Scientist: The target is the DNA polymerase III subunit delta' C-terminal domain-containing protein from Actinomycetaceae: MREFPAVRAQVRELEEKQKRRATRTQRDVLDRDMVDLLSLYRDILTVQLGAQVPLINADLTKQIEQAAAAASSEQSVRRMDAIATARQRLAGNVAPQLALEAMMVALRPQG

The starting antibody Fv, numbered sequentially along each chain, is: VH: QVQLVQSGAEVKKPGSSVKVSCKASGYNFTEGSIHWVRQAPGQGLEWMGWIIPILDRTQYNEKFKGRVTITADKSTSTAYMELSSLRSEDTAVYYCARVRLSVTYWGQGTTVTVSS VL: DIQMTQSPSSLSASVGDRVTITCKASQNIIHRLAWYQQKPGKAPKSLISSATSLQSGVPSRFSGSGSGTDFTLTISSLQPEDFATYFCQQQYPIPSTFGQGTKVEIK

Predicted structure:
């Protein structure tokens, strides 16, 4: 019955591992979502700039063309920079909610 | 209104180079790309390449590879096209054109005559 | 490179006539095609973008249709100011290429 310190240490270690795994899975899902969003903004910028290259998201051509008409190329570049910054923060172990909140502020029309 | 004003006509000898300027106004120069297109007398239009000023990126028609250089100066809102090793068949009107959202606005053209 | 073939190379028509000009791409270009009007000694003027989109300030008698490889420019009622050469351009992929042109002459 007096083996509490060793057992408690093992239990604490397992709890910390589970927390890290859950956080890592959430970061992986968020990173994939950000890569997808970057590909959409890359397509929007391509249309805005007349680069005459294939779209990554060709199945969304109409929606991409509408979004391209609704923004400036400078806005599209700023939005891509905001997403890239969020990905760096996520890789640097910043809390996912904080990284997303900063990104969403930067993606609003004013900036 | 979008305006593209090109430099004046040039007469050149074979083997020399020409540099045509295209000054943009009436829009933010970083909005869209600048394309260069030429038209020989009595002929159709021929795409030479483009520059995307916001990315400082260029693409060229391989037909002109090694002879054409396209640049831009964002501080003056001006694009340039330089064609080297000129031949008589390079005699043409050279146009710059701004493309954004698949809409094209043309400069007035610059006549380049290559003769000995 | 994608070859753009226009038909006819020239035509004569009367004021009020319906005129059609066709442009055929050697490969599928989806809807990445533009139509231009050019008068002698002038720069080209944009008429249609993305195969069907009429440019601002272009009269509604001009229309574009088609997708993939077969495209048509239509002038529903030809006017004296429509005497010009018309070009198609594919804008996907590079190098961008133009049709050889169609000269429209008024009878």
């Amino acid at each position: 019955m007096r083996e509490f310190p060793a057992v408690r240490a093992q239990v604490r270690e397992l709890e910390e591992k589970q927390k890290r795994r859950a956080t890592r899975t959430q970061r992986d899902v968020l990173d994939r979502d950000m890569v997808d969003l970057l590909s959409l903004y890359r397509d929007i910028l391509t249309v805005q700039l007349g680069a005459q290259v294939p779209l990554i998201n060709a199945d969304l051509t109409k929606q991409i063309e509408q979004a391209a008409a609704a923004a400036s190329s400078e806005q599209s570049v700023r939005r891509m920079d905001a997403i890239a910054t969020a990905r760096q923060r996520l890789a640097g172990n910043v809390a996912p909610q904080l990284a997303l909140e900063a990104m969403m502020v930067a993606l609003r029309p004013q900036g | 209104q979008v305006q593209l004003v090109q430099s004046g006509a040039e007469v050149k000898k074979p083997g020399s180079s020409v540099k045509v300027s295209c000054k943009a106004s009436g829009y933010n120069f970083t909005e869209g790309s600048i394309h260069w297109v030429r038209q020989a007398p009595g002929q159709g239009l021929e795409w030479m390449g483009w520059i995307i000023p916001i990315l400082d990126r260029t693409q060229y028609n391989e037909k002109f590879k090694g002879r054409v250089t396209i640049t831009a100066d964002k501080s003056t809102s001006t694009a340039y096209m330089e064609l080297s090793s000129l031949r008589s068949e390079d005699t043409a009107v050279y146009y710059c054109a701004r493309v954004r959202l698949s809409v094209t606005y043309w400069g007035q053209g610059t006549t380049v005559t290559v003769s000995s | 490179d994608i070859q753009m073939t226009q038909s006819p190379s020239s035509l004569s028509a009367s004021v009020g006539d319906r005129v059609t000009i066709t442009c055929k791409a050697s490969q599928n270009i989806i809807h990445r095609l533009a139509w231009y009007q050019q008068k002698p000694g002038k720069a080209p003027k944009s008429l249609i973008s993305s195969a069907t989109s009429l440019q601002s300030g272009v009269p509604s008698r001009f229309s574009g249709s088609g997708s993939g490889t077969d495209f048509t420019l239509t002038i529903s009622s030809l006017q004296p100011e429509d005497f010009a050469t018309y070009f198609c351009q594919q804008q996907y992929p590079i190098p961008s290429t133009f049709g050889q042109g169609t000269k429209v002459e008024i009878k």

Colleague: All structures and binding outcomes here are computed rather than measured.

Scientist: What is the expected effect of heavy I54V?

Colleague: It is expected to diminish binding. In CDR-H2, the isoleucine rests against target L49, S73 and E74. With valine, the complex has no reliable predicted arrangement. The missing carbon may be needed to reach that patch.

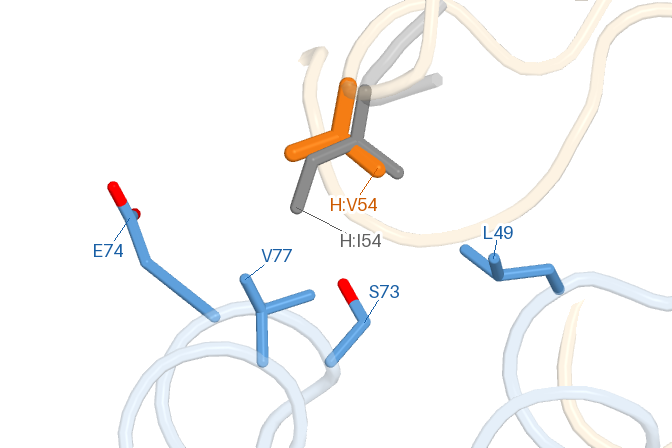
Heavy I54V near target L49, S73, E74 and V77, with the old side chain gray, the new one orange and the target blue. Each close-up shows one of several predicted models, with close polar atoms joined by dashes; the text follows the consensus of the predictions, so the two can differ.

Scientist: Would heavy V99I make a stronger or a weaker candidate?

Colleague: Stronger, by prediction, so it becomes the working design. This CDR-H3 position goes from grazing target Q48, L49 and G50 to grazing L49, G50 and Q52. Light Y92 trades packing against target V53 for a backbone hydrogen bond with it. The larger side chain may help indirectly, by adjusting how the loops sit.

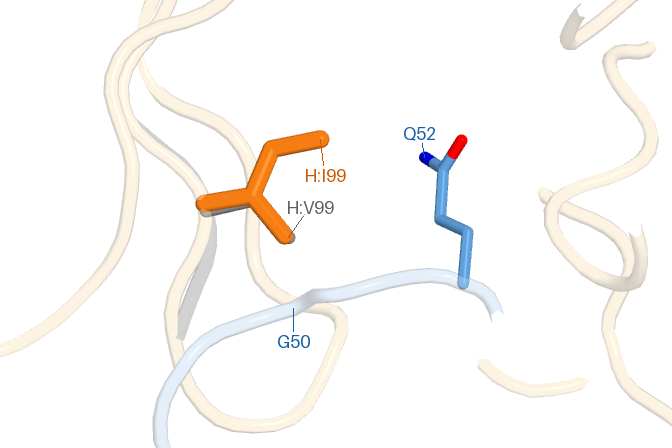
Heavy V99I near target G50 and Q52.

Scientist: Is a design with heavy T30Q, heavy R100K and light S96T predicted to bind more strongly?

Colleague: No, more weakly. Heavy position 30 loses its backbone hydrogen bond to target S73, and heavy 100 loses its bond to the target A71 backbone. Heavy E31 also loses its hold on target S72 and S73. Light T96 packs more closely against target Q52 than serine does, but the mutations' separate effects are unresolved.

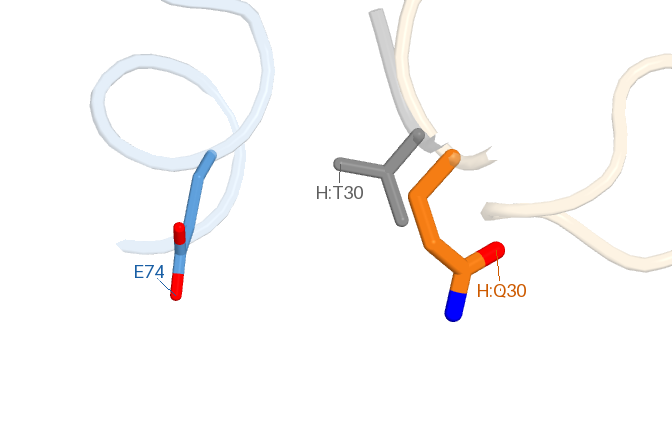
Heavy T30Q near target E74.

Scientist: What should heavy W50M do to binding?

Colleague: The prediction is a decrease. This CDR-H2 tryptophan lies against target A51 and hydrogen-bonds to its backbone. Methionine has neither the flat ring nor its NH donor, and only brushes target G50. Heavy H35, light R32 and light Q91 also lose contacts with the target's G50–V53 stretch, suggesting that the ring helps seat this loop.

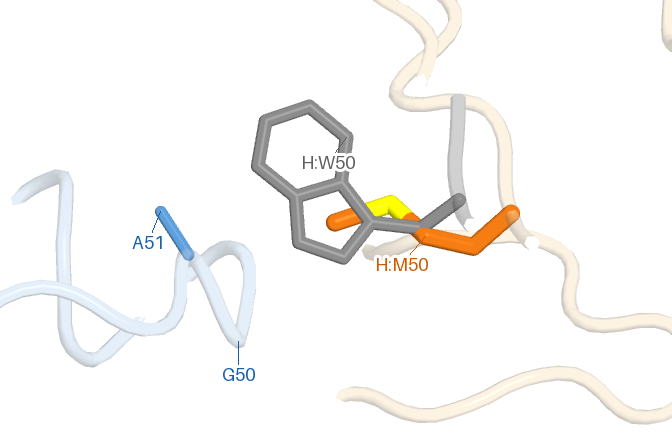
Heavy W50M near target G50 and A51.

Scientist: Do heavy L55Q, R100T and L101I together give a stronger or a weaker candidate?

Colleague: A far weaker one in the model, with no dependable placement on the target. In the working design, heavy L55 packs against target L45 and L49, and heavy R100 bonds to the target A71 backbone. Heavy L101 pairs backbones with target V47 and nestles against V47, A68 and A69. A polar replacement, a shorter side chain or altered branching could each disturb these contacts.

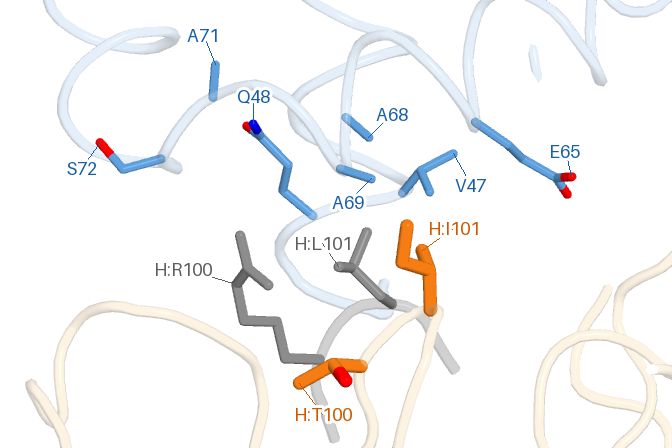
Heavy L101I and R100T near target V47, Q48, E65, A68, A69, A71 and S72.

Scientist: Is light P93V predicted to bind more strongly?

Colleague: Yes, much more strongly, and it joins heavy V99I in the working design. The CDR-L3 proline only skims target Q52, whereas valine packs against target P54. That nonpolar contact probably helps, and removing proline's backbone constraint may let the loop fit better.

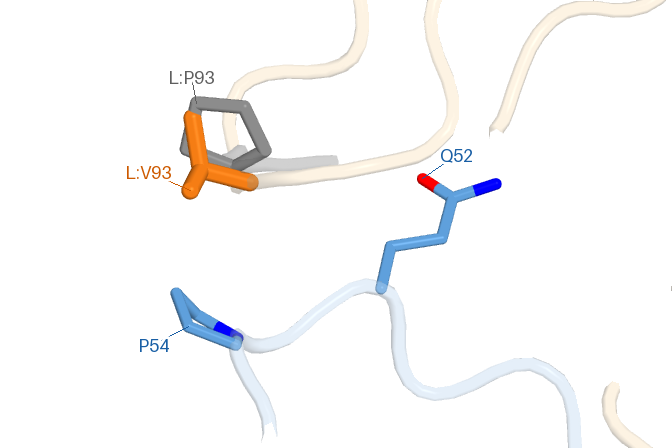
Light P93V near target Q52 and P54.

Scientist: What effect is expected from heavy G32I?

Colleague: A large drop in predicted binding. Either residue makes only glancing contact with target Q48 and L49, but its CDR-H1 neighbors shift. Heavy T30 loses its bond to target S73, while heavy E31 loses contacts with S72 and the S73 backbone and approaches the like-charged target E74. Heavy L101 gains packing against target E65. I infer that the loop needs glycine's small size or flexibility.

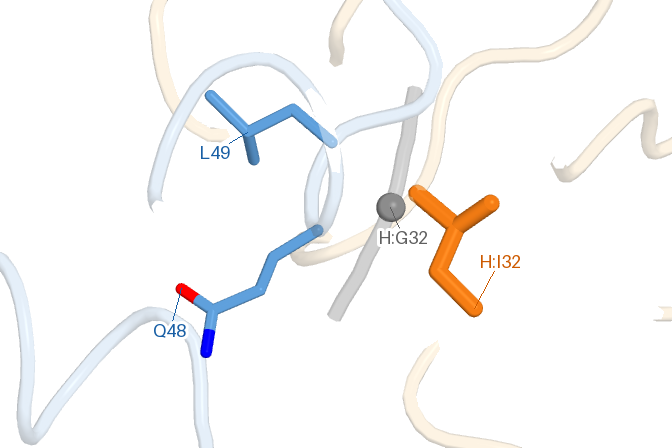
Heavy G32I near target Q48 and L49.

Scientist: Is the candidate stronger or weaker with heavy I99R, light H31Y and light Y92L?

Colleague: Much weaker, the prediction says. The arginine packs against target G50, and the new tyrosine keeps the hydrogen bond to target E65 but not the packing. Light position 92 leaves target P54. Heavy W50, I52 and L55 also lose contacts with target A51 or L49. A bulky charged residue might unsettle the target loop, but this design cannot single it out.

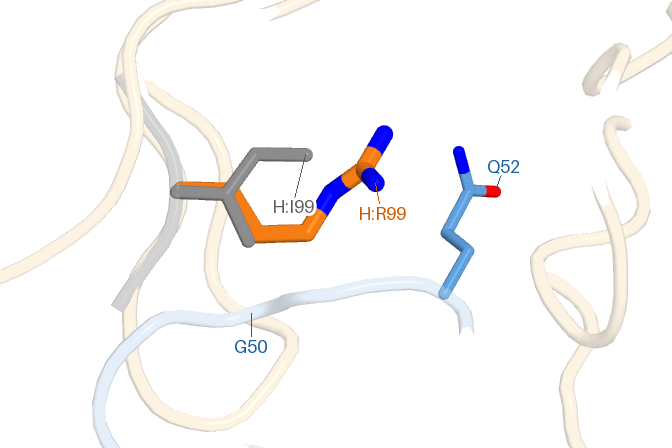
Heavy I99R near target G50 and Q52.

Scientist: Does heavy R100K alone strengthen predicted binding?

Colleague: No, it weakens it. Arginine hydrogen-bonds to the target A71 backbone, while lysine merely brushes target Q48. The positive charge is retained, so the reach and hydrogen-bonding geometry of arginine's guanidinium group seem to matter.

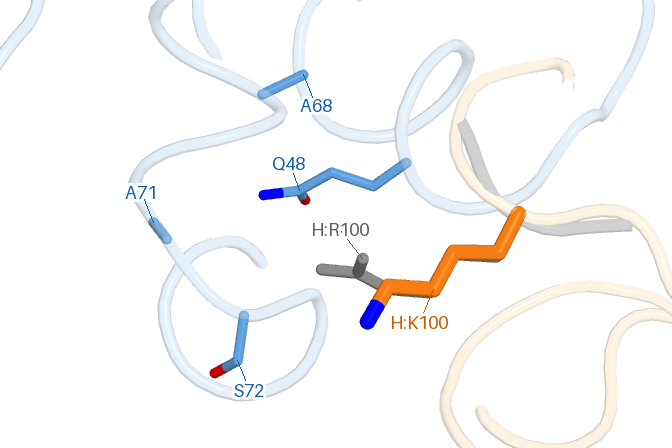
Heavy R100K near target Q48, A68, A71 and S72.

Scientist: How is heavy S33T expected to affect binding?

Colleague: It is expected to diminish it sharply. Threonine preserves serine's hydrogen bonding to the target L49 backbone, and heavy N28 gains a bond to target E74. However, heavy I52 loses its packing against target A51, and heavy L55 against target L49. The added methyl may displace CDR-H2 from this tight site.

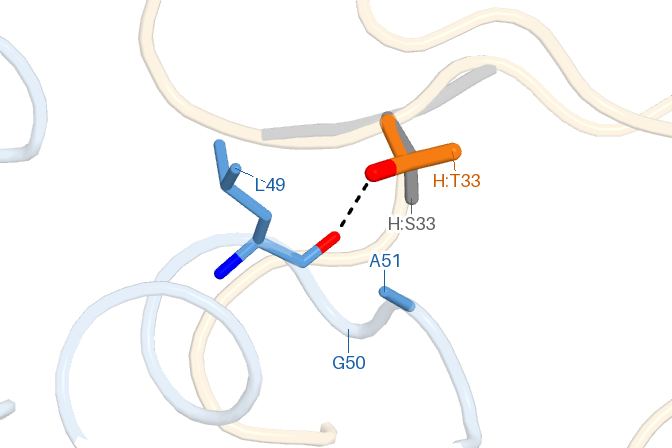
Heavy S33T near target L49, G50 and A51.

Scientist: Would heavy E31N, heavy I52F and light Y92F make a stronger or a weaker candidate?

Colleague: Far weaker, by prediction, with no trustworthy bound structure. The original residues engage separate patches: heavy E31 holds target S72 and S73, heavy I52 covers target L49 and A51, and light Y92 meets target P54. Shortening the glutamate, adding a bulky ring or removing the hydroxyl could each contribute.

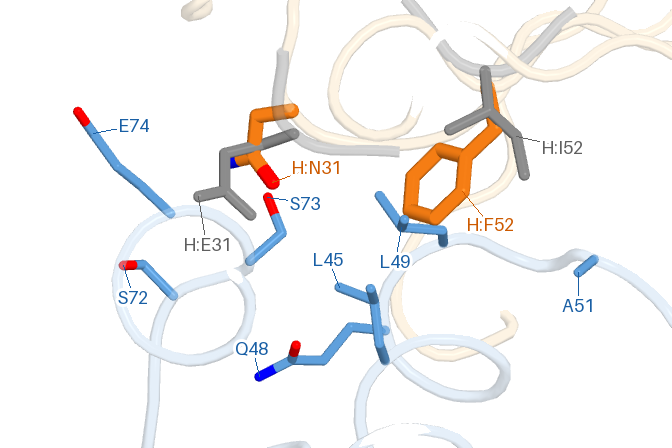
Heavy E31N and I52F, laid onto the earlier design's pose, near target L45, Q48, L49, A51, S72, S73 and E74.

Scientist: Is light Y92L by itself predicted to bind more strongly?

Colleague: No, more weakly. It exchanges packing against target P54 for a backbone hydrogen bond with target V53. Light H31 and R32 also stop packing against target E65 and L55, respectively. Aromatic rings often stack well against proline, which may explain the preference for tyrosine.

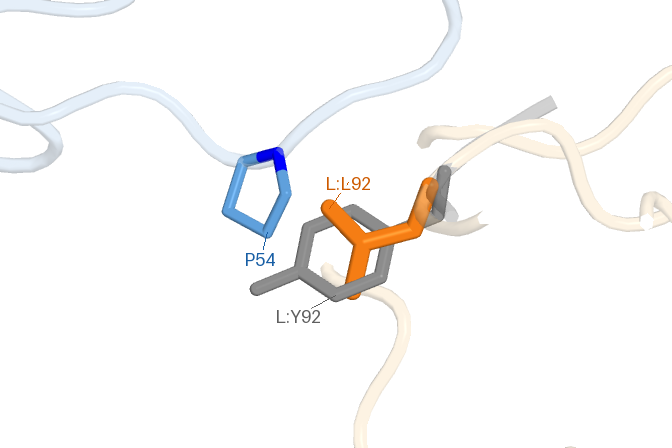
Light Y92L near target P54.

Scientist: What is the expected effect of heavy T30D, I52L and V103I?

Colleague: They are expected to enhance binding, and all enter the working design. Heavy L52 keeps the packing against target L49 and A51, position 103 still has no steady target contact, and heavy E31 gains a bond to the target E74 backbone. Yet heavy D30 gives up the bond to target S73 and sits near the like-charged E74, while heavy L55 loosens from target L49. The contacts don't clearly explain the gain, and no single mutation can be credited.

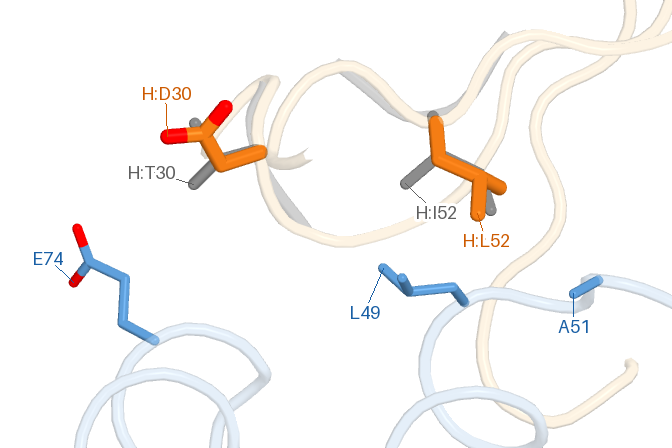
Heavy I52L and T30D near target L49, A51 and E74.

Scientist: Is a design with heavy R100P, light Y92P and light I94F a stronger or a weaker candidate?

Colleague: The model makes it far weaker and finds no convincing complex. The mutations remove the arginine that bonds to target A71 and the tyrosine against target P54. They also replace light I94, which packs against target Q52 and pairs backbones with it. The prolines may distort CDR-H3 and CDR-L3, though the cause is not isolated.

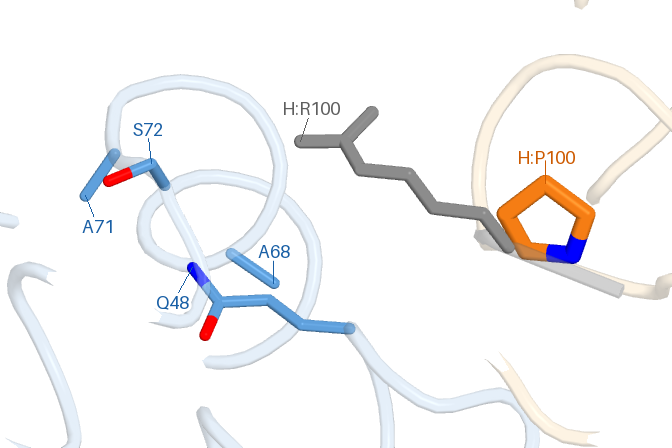
Heavy R100P near target Q48, A68, A71 and S72.

Scientist: Is heavy L55A predicted to bind more strongly?

Colleague: No, much more weakly. Leucine now only grazes target L45, L49 and V77, but alanine makes no steady contact, and heavy E31 loses its bond to the target E74 backbone. Even loose cover over this hydrophobic patch may matter, perhaps by keeping the neighboring loops positioned.

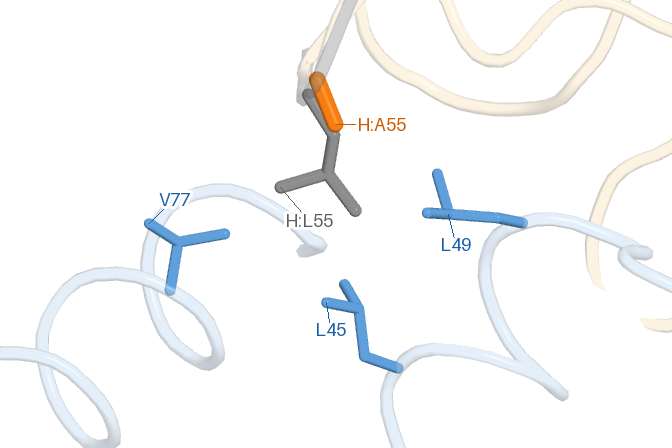
Heavy L55A near target L45, L49 and V77.

Scientist: Which design is best overall?

Colleague: The one carrying heavy T30D, I52L, V99I and V103I with light P93V. Its modelled interface is confident, and it is predicted to bind far better than the start.

Its sequence is: VH: QVQLVQSGAEVKKPGSSVKVSCKASGYNFDEGSIHWVRQAPGQGLEWMGWILPILDRTQYNEKFKGRVTITADKSTSTAYMELSSLRSEDTAVYYCARIRLSITYWGQGTTVTVSS VL: DIQMTQSPSSLSASVGDRVTITCKASQNIIHRLAWYQQKPGKAPKSLISSATSLQSGVPSRFSGSGSGTDFTLTISSLQPEDFATYFCQQQYVIPSTFGQGTKVEIK

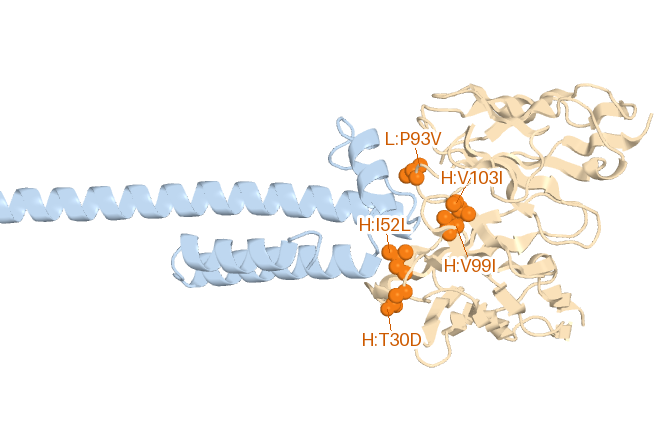
The whole final complex, with the target pale blue, the binder pale orange and side chains that differ from the start as orange spheres.

Scientist: What does this target want from a binder?

Colleague: The predictions favor a close fit around target V47–L55, with much of the hydrogen bonding directed at its backbone. Heavy S33, H35, W50 and L101 and light R32 and I94 supply those bonds. At the flanks, heavy E31 holds target S73, heavy R100 reaches target A71, and light H31 meets target E65.

They favor aliphatic side chains at heavy 52, 54 and 55 around target L49, isoleucine at heavy 99, and light Y92 and V93 at target P54. They disfavor added bulk at heavy G32 and S33, trimming heavy I54 or L55, replacing the rings of heavy W50 or light Y92 with nonaromatic side chains, and substituting lysine for heavy R100.